Q: The target is a bacterial DUF3800 domain-containing protein.

Target sequence: MHAFNVYIDESGDEGFQFRDNNRGSSRWFVLSAAITRTDTDLETVKLVDRVRTQLGKPARADLHFRKLNHGQRLPYLAEISGAPLRTVSVLVHKPSLQSDAYSEKGLLYNYATRLLLERVSWLCRDARRDAQHKAKLIFSNRSNMSYTELCAYLARLQQRRDVRIDWSAVDCQNVAIFEHSKRMGLQIADAVASAVWSGVNPNGYGFTEPRYAEMLRRTMYRHKGARFGYGLKVLPAEIIANNPPPGADWLQGADWA

Starting nanobody, numbered sequentially along the chain: QVQLQESGGGLVQAGGSLRLSCAASGTIFSLNLMGWYRQAPGKERELVAGILDDGYAGYADSVKSRFTISRDNAKNTVYLQMNSLKPEDTAVYYCAATRAESSSRQYWGQGTQVTVSS

Modelled complex:
């Protein structure tokens, strides 16, 4: 029995080829979860339908945040901000990892997934009404990872005593993968990941757009008042506090603690 | 500071096997990613294999199915089992490690020579 649906999608690439003027691989990789209670999950369908109407899109249009302009993004994020959902994002600043070994197939994505599921599991454990109810994990389909590979990795994690995922709160026996267009929650997860990514990843002119992440701040998982380490897991962990990358210093603001 | 010490290099006939070890010492509680690089004469250093602290491993295409990376977290040691060695595997092999959870740098060993004779 599932109490939550967890929709997972990413923004940014997994490459480590950083060229001049912010060209080449993205500087940040973001993996995000949008988390709904099962009994209100239909609100994701209604949300996306309202956004399609507001934007003048066809009734079944697949909403890709990166393909929307600024004026189209604002009403979408306003709808997400008001929805009965919570978010968790893992933000990886790839240059600061000081290792291109993460570029080997699956290492970065899998490590980000481990960190994401830790926080998702803690949120769901604390929010569930029945201790036997677990969260359903729903990943966006991607060309570089199969269902078999994802399930094998999760099984490997379950054999480890030092992994911080609370396995009582997440269902790793019945993981789902769908195309982005097949689940409205995955379209929302795309928007969350892309909004956060836009706030930290500089464009070709060196600018970031923090307003999108600011609109989503109230959805982000907080534990005892803190978002950092919970709804916002940054890797390396202390770079925002100590040496924020260009364009990411807005995360030092008091409203983000 | 983290110090990495490689061992197990040497001379081997083509088709043979070697096992490299890299022990990490210092005040490090967790190395999120450990791996092996190699540099052949006149070539750039290249990534051979990497392994996360949870055991998930990735390999360069040139060594897939022949090389196996593993680690023992209790000993802070990473291993590279190299089978079916070829003369083109001749290189200095370097161990590397990083702590991605904090602001960290990549740590390097001094290297161990592997020579594969035809």
């Amino acid at each position: 029995m599932h109490a939550f649906n967890v929709y997972i999608d990413e923004s940014g690439d997994e490459g480590f080829q950083f060229r001049d003027n912010n060209r080449g691989s993205s500087r940040w990789f973001v993996l995000s979860a949008a988390i709904t209670r099962t009994d209100t999950d239909l609100e994701t369908v209604k949300l996306v339908d309202r956004v399609r109407t507001q934007l003048g899109k066809p009734a079944r249009a697949d909403l890709h945040f990166r393909k929307l302009n600024h004026g189209q993004r604002l009403p979408y994020l306003a709808e997400i901000s008001g929805a009965p959902l919570r978010t968790v994002s893992v933000l990886v600043h790839k240059p600061s990892l000081q290792s291109d070994a993460y570029s080997e197939k699956g290492l970065l994505y899998n490590y980000a997934t481990r960190l994401l599921l830790e926080r998702v599991s803690w949120l769901c454990r604390d929010a569930r009404r029945d201790a036997q109810h677990k969260a359903k994990l729903i990943f966006s389909n991607r060309s570089n990872m199969s269902y078999t590979e994802l399930c094998a990795y999760l099984a490997r994690l379950q054999q480890r005593r030092d992994v911080r995922i609370d396995w009582s709160a997440v269902d790793c026996q019945n993981v789902a993968i769908f195309e982005h267009s097949k689940r409205m929650g995955l379209q929302i997860a795309d928007a969350v990941a892309s909004a956060v990514w836009s706030g930290v990843n500089p464009n070709g002119y060196g600018f970031t757009e923090p307003r999108y992440a600011e609109m989503l701040r109230r959805t982000m998982y907080r534990h005892k008042g803190a978002r950092f380490g919970y709804g916002l897991k940054v890797l390396p962990a202390e770079i925002i506090a100590n040496n924020p990358p260009p364009g990411a210093d807005w995360l030092q603001g008091a409203d983000w603690a | 500071q983290v110090q990495l010490q490689e061992s197990g290099g040497g001379l081997v006939q083509a088709g043979g096997s070697l096992r490299l070890s890299c022990a990490a010492s210092g005040t490090i509680f967790s190395l999120n990613l450990m791996g092996w690089y190699r540099q052949a004469p006149g070539k750039e250093r290249e990534l051979v294999a990497g392994i996360l602290d949870d055991g998930y491993a990735g390999y360069a295409d040139s060594v897939k199915s022949r090389f196996t990376i593993s680690r023992d977290n209790a000993k802070n040691t990473v291993y590279l089992q190299m089978n079916s060695l070829k003369p083109e595997d001749t290189a200095v092999y370097y161990c590397a490690a990083t702590r991605a959870e904090s602001s960290s740098r990549q740590y390097w060993g001094q290297g161990t020579q592997v020579t594969v004779s035809s």

All structures and binding effects here are computed, and only experiments could confirm them.

Should D54→E go into the affinity-maturation round?

A: No; it is predicted to undermine binding severely. The binder's D54, in CDR2, forms a salt bridge with target R114, hydrogen-bonds to Y153 and rests against L157. Glutamate keeps the charge but reaches one carbon farther, and the variant has no reliable binding pose. The site probably needs its carboxylate at just the distance aspartate provides.

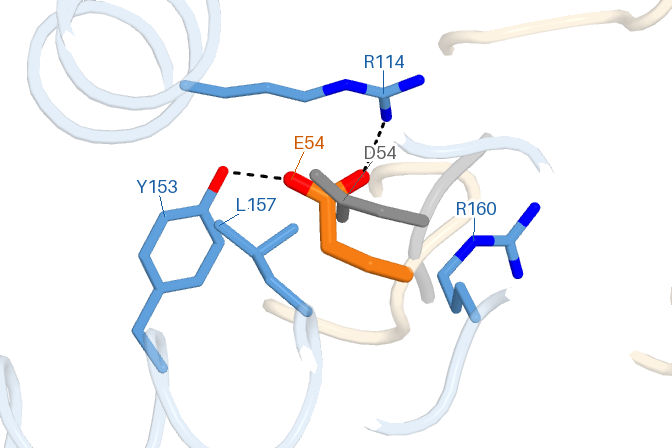
D54→E near target R114, Y153, L157 and R160, with the old side chain gray, the new one orange and target residues blue. Dashes in these pictures mark polar contacts in a single prediction; the description keeps to bonds found in a majority of the models.

Q: Does D54→N + S104→Y weaken or strengthen the association with the target?

A: It weakens it greatly in the prediction, leaving no trustworthy pose. Asparagine is about the size of aspartate but cannot form the salt bridge with target R114. In CDR3, tyrosine replaces a small serine that only grazes target S96 and Q98. Either lost charge or added bulk could be responsible.

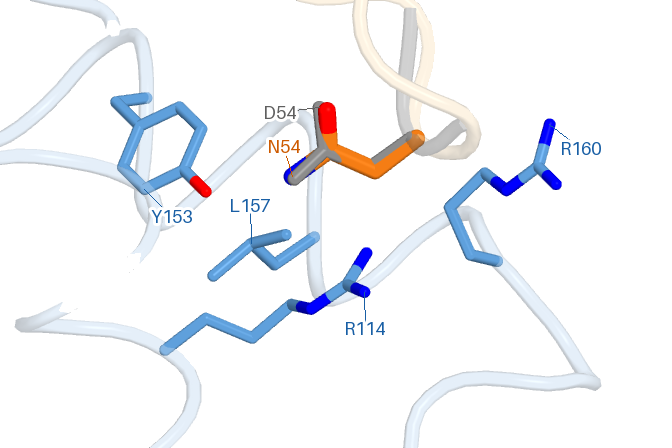
D54→N laid onto the earlier design's pose, near target R114, Y153, L157 and R160.

Q: Is D54→N + Y59→H harmful or helpful to the complex?

A: Very harmful, as modelled, and again the pose is uncertain. The binder's Y59, in CDR2, only brushes target E104. Asparagine is never tested alone, but all three candidates that replace D54 fare badly, suggesting that both its charge and its length matter.

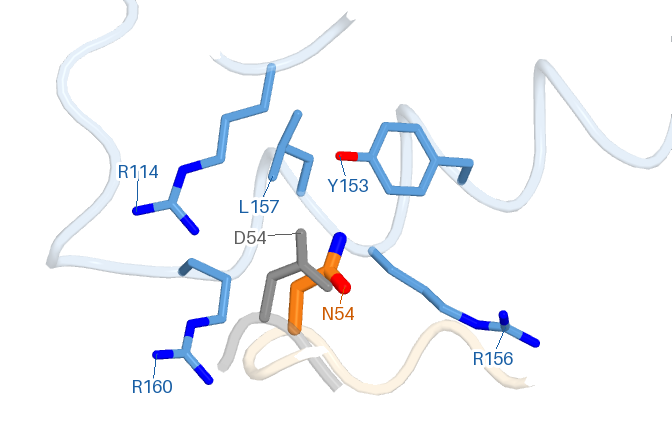
D54→N near target R114, Y153, R156, L157 and R160.

Q: Should A57→F + T98→Y go forward into maturation?

A: No; the pair is expected to undermine binding badly. The binder's A57, in CDR2, lightly touches target L107, while T98 in CDR3 sits against target S99. Two aromatic rings may crowd the interface, but without a dependable pose neither can be singled out.

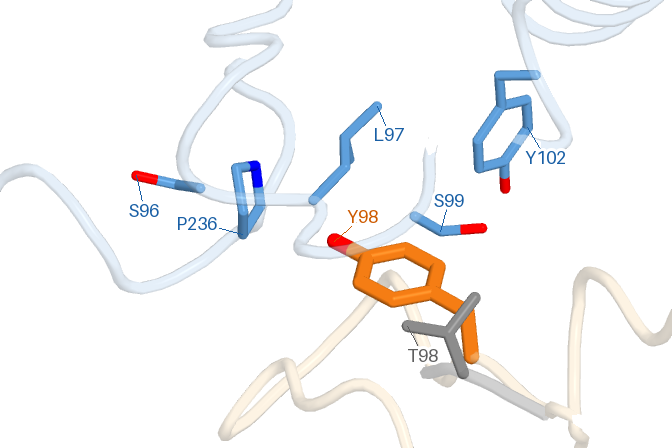
T98→Y near target S96, L97, S99, Y102 and P236.

Q: Does G58→H + S102→K weaken or strengthen the association?

A: It is predicted to weaken it sharply, with no convincing placement of the binder. G58, in CDR2, skims target E104 and L107, and S102, in CDR3, skims target P236. Replacing glycine adds bulk and restricts the backbone, a plausible cause, though the lysine may also contribute.

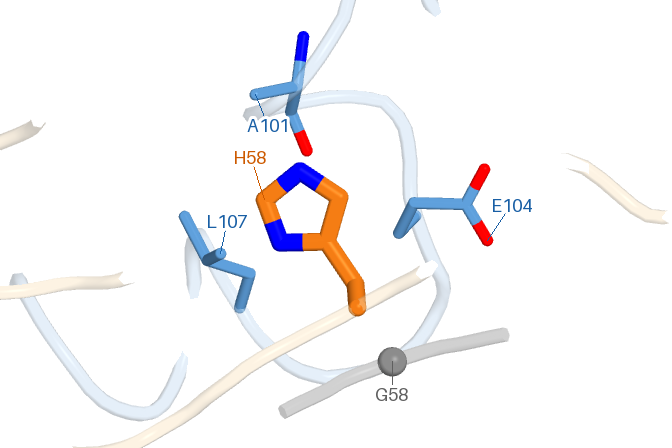
G58→H near target A101, E104 and L107.

Q: Is L33→I harmful or helpful?

A: Helpful, by the prediction, and this candidate becomes the current lead. The binder's L33, in CDR1, lies against target A101 and Y102. Isoleucine keeps both contacts and adds target L107. It is the same size but branches closer to the backbone, which seems to fit this hydrophobic patch better.

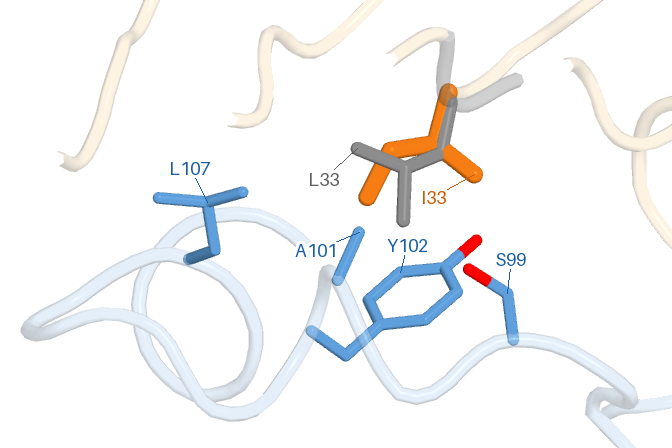
L33→I near target S99, A101, Y102 and L107.

Q: Should G50→A + S102→R go into the maturation round?

A: Yes; the pair is predicted to boost binding, and both join I33 in the current lead. In CDR2, the methyl group of A50 settles against target A101, which glycine hardly reached. In CDR3, serine made only glancing contact with target P236 and E238, whereas R102 forms a salt bridge with E238 and backbone hydrogen bonds with A237 and E238. The binder's T98 and S104 also gain contacts, with target S99 and L97 respectively. Both substitutions make chemical sense, so the credit cannot be divided.

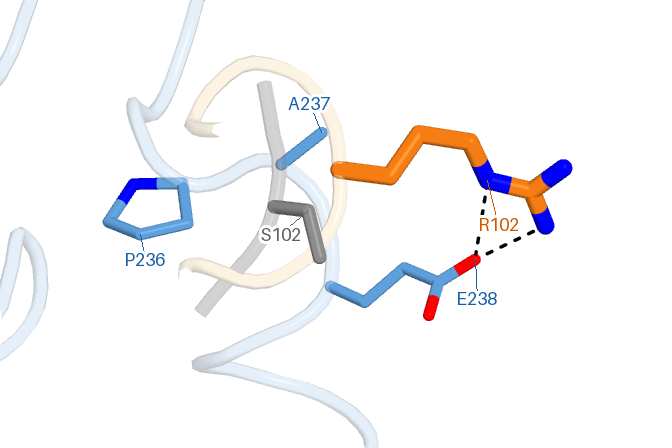
S102→R near target P236, A237 and E238.

Q: Does Y56→F weaken or strengthen the association?

A: It does neither appreciably in the model, so the current lead keeps tyrosine. Removing the hydroxyl from this CDR2 residue costs a hydrogen bond to the backbone of target K105, but the ring stays nestled among target G106, L107, N110 and Y153. The ring appears to do most of the work.

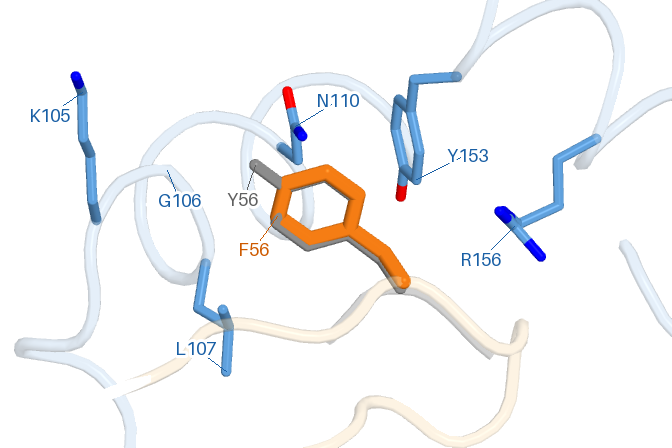
Y56→F near target K105, G106, L107, N110, Y153 and R156.

Q: Is Y59→T + A100→L harmful or helpful?

A: Helpful, as computed, and both enter the current lead. The binder's A100, in CDR3, is only just within reach of target L97, Y102, L235 and P236. Leucine makes firm contact with L97, L235 and P236, a nonpolar surface that suits it. T59 forms a backbone hydrogen bond with target E104, which tyrosine merely brushed.

Elsewhere, the binder's N32 gains contact with target Y111, while its Y56 and E101 lose hydrogen bonds to the backbone of target K105 and A237. Better hydrophobic packing may outweigh those losses, though neither substitution is tested alone.

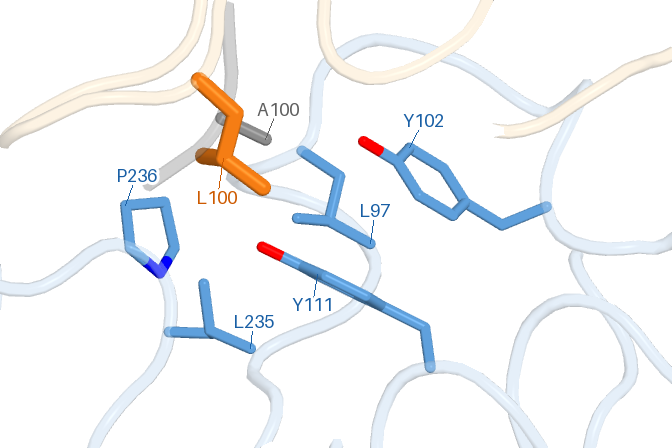
A100→L near target L97, Y102, Y111, L235 and P236.

Q: Should I33→V + L100→Y be taken into maturation?

A: No; predicted binding falls steeply. Valine, one carbon smaller than isoleucine, keeps target Y102 but loses A101 and L107. Tyrosine at binder position 100 keeps target L97 and L235 but trades P236 for Y102. The binder's N32 also loses its contacts with target Y102 and Y111, and framework Y37 loses its hydrogen bond to target A101. Binder Y56 regains its bond to target K105, but the overall fit seems looser, and either substitution could be the cause.

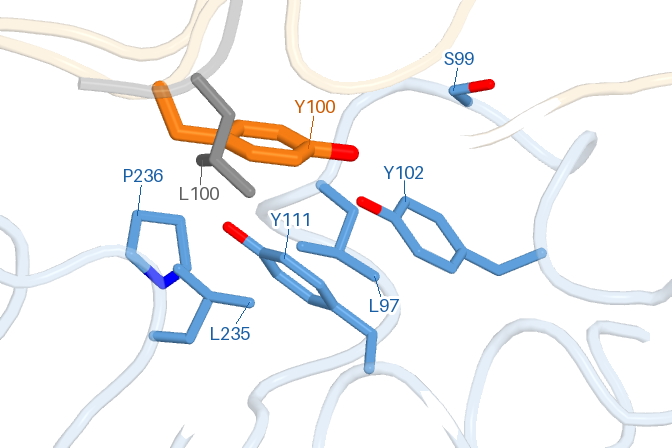
L100→Y near target L97, S99, Y102, Y111, L235 and P236.

Q: Does G58→D weaken or strengthen the association?

A: It weakens it greatly in the prediction, and no credible pose emerges. The binder's glycine lies close to target E104 and L107, so aspartate could be repelled by the glutamate. Since the histidine candidate also fares badly, a simpler inference is that this position needs glycine's small size or backbone freedom.

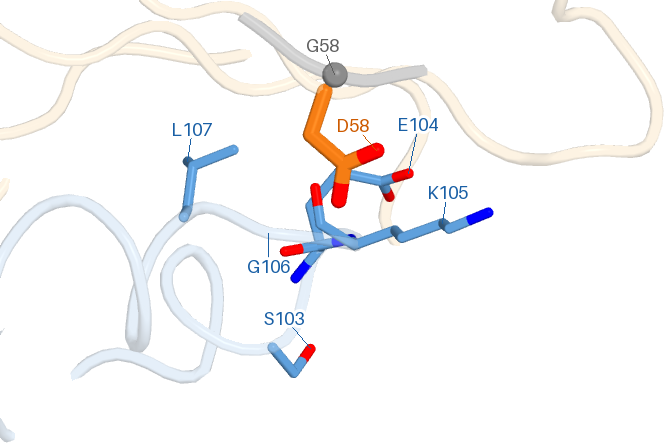
G58→D laid onto the earlier design's pose, near target S103, E104, K105, G106 and L107.

Q: Is D53→L + L100→A harmful or helpful?

A: It is predicted to be very harmful. Leucine at CDR2 position 53 keeps the backbone hydrogen bond to target R160 but gives up the salt bridge with R114. Alanine at binder position 100 loses the grip on target L97, L235 and P236. The pose shifts, binder D54 loses its packing against target R114, and binder T98 loses a hydrogen bond to target S99. Earlier leads manage with alanine, which casts suspicion on the lost charge, but both changes may contribute.

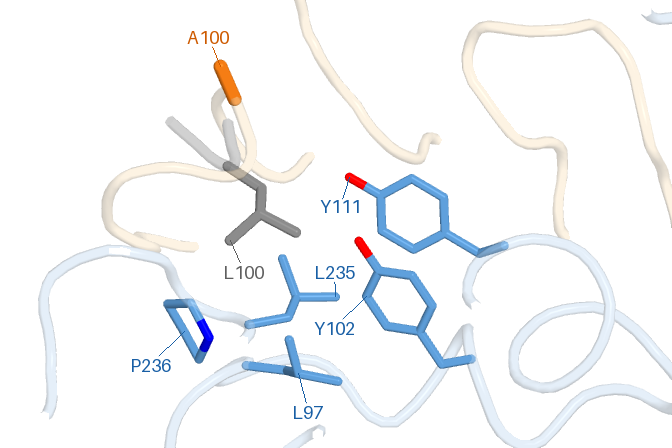
L100→A near target L97, Y102, Y111, L235 and P236.

Q: Should Y56→G go into the maturation round?

A: No; it is expected to undermine binding heavily. In the current lead, Y56 lies against target G106, L107, N110 and Y153 and hydrogen-bonds to N110. Glycine leaves only faint contact with target L107, Y153 and R156, and the binder's I33 loses L107 too. With phenylalanine tolerated earlier, this points to the ring as the important part.

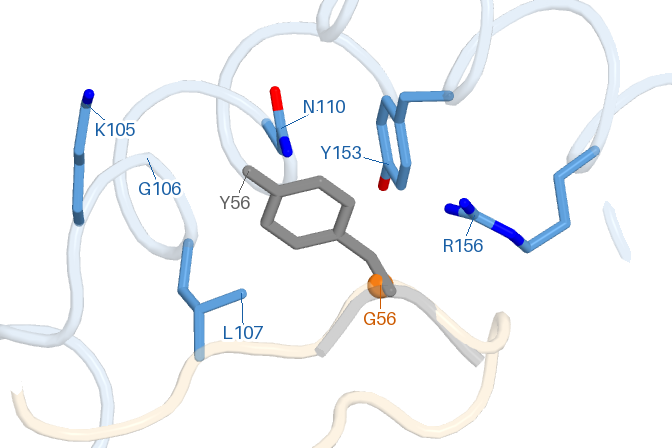
Y56→G near target K105, G106, L107, N110, Y153 and R156.

Q: Does D53→E weaken or strengthen the association?

A: It weakens it by a wide margin, as modelled. Glutamate keeps both the salt bridge with target R114 and the backbone hydrogen bond to R160, so its own contacts do not explain the drop. However, binder D54 loses its packing against R114, and binder N32 loses target Y102 and Y111. The longer side chain may nudge these neighbors out of place.

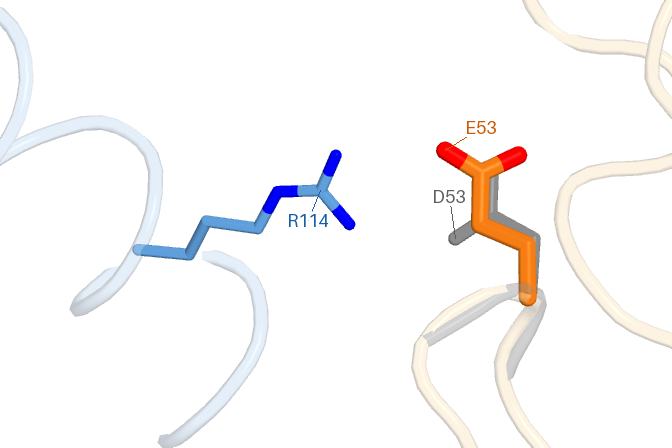
D53→E near target R114.

Q: Is A57→R harmful or helpful?

A: Neither; it is predicted to be roughly neutral, and the current lead keeps alanine. Arginine, like alanine, only grazes target L107, and a new contact between binder N32 and target Y102 brings no clear benefit. This position evidently has room for a long, flexible side chain.

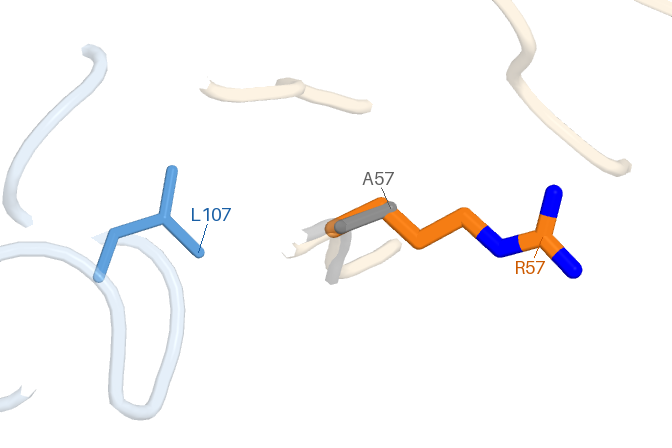
A57→R near target L107.

Q: Which design is best overall?

A: The one carrying L33→I + G50→A + Y59→T + A100→L + S102→R. Its predicted binding is far better than that of the starting nanobody, and its interface is modelled with confidence.

Its sequence is: QVQLQESGGGLVQAGGSLRLSCAASGTIFSLNIMGWYRQAPGKERELVAAILDDGYAGTADSVKSRFTISRDNAKNTVYLQMNSLKPEDTAVYYCAATRLERSSRQYWGQGTQVTVSS

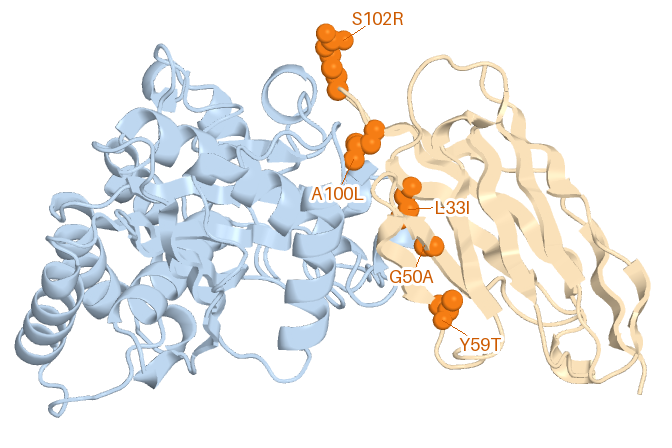
The final complex, with the target pale blue, the binder pale orange and side chains that differ from the start as orange spheres.

Q: What does this target want from a binder?

A: The predictions favor aspartates at binder positions 53 and 54, both paired with target R114, and an aromatic ring at 56 against target G106, L107, N110 and Y153. They favor isoleucine at 33 for the patch formed by target A101, Y102 and L107, supported by binder L47 and L52, with binder N32 and Y37 supplying hydrogen bonds nearby.

In CDR3, they favor leucine at 100 against target L97, L235 and P236, and arginine at 102 facing target E238. These gains come paired with threonine at binder position 59 and alanine at 50, respectively.

They argue against lengthening or neutralizing either aspartate, removing the ring at 56, or replacing the glycine at 58. Valine at 33 and tyrosine at 98 or 100 are also suspect, though each appears only alongside another substitution. Even a swap that preserves charge can be costly here, so the predictions favor matching length and shape as well as chemistry.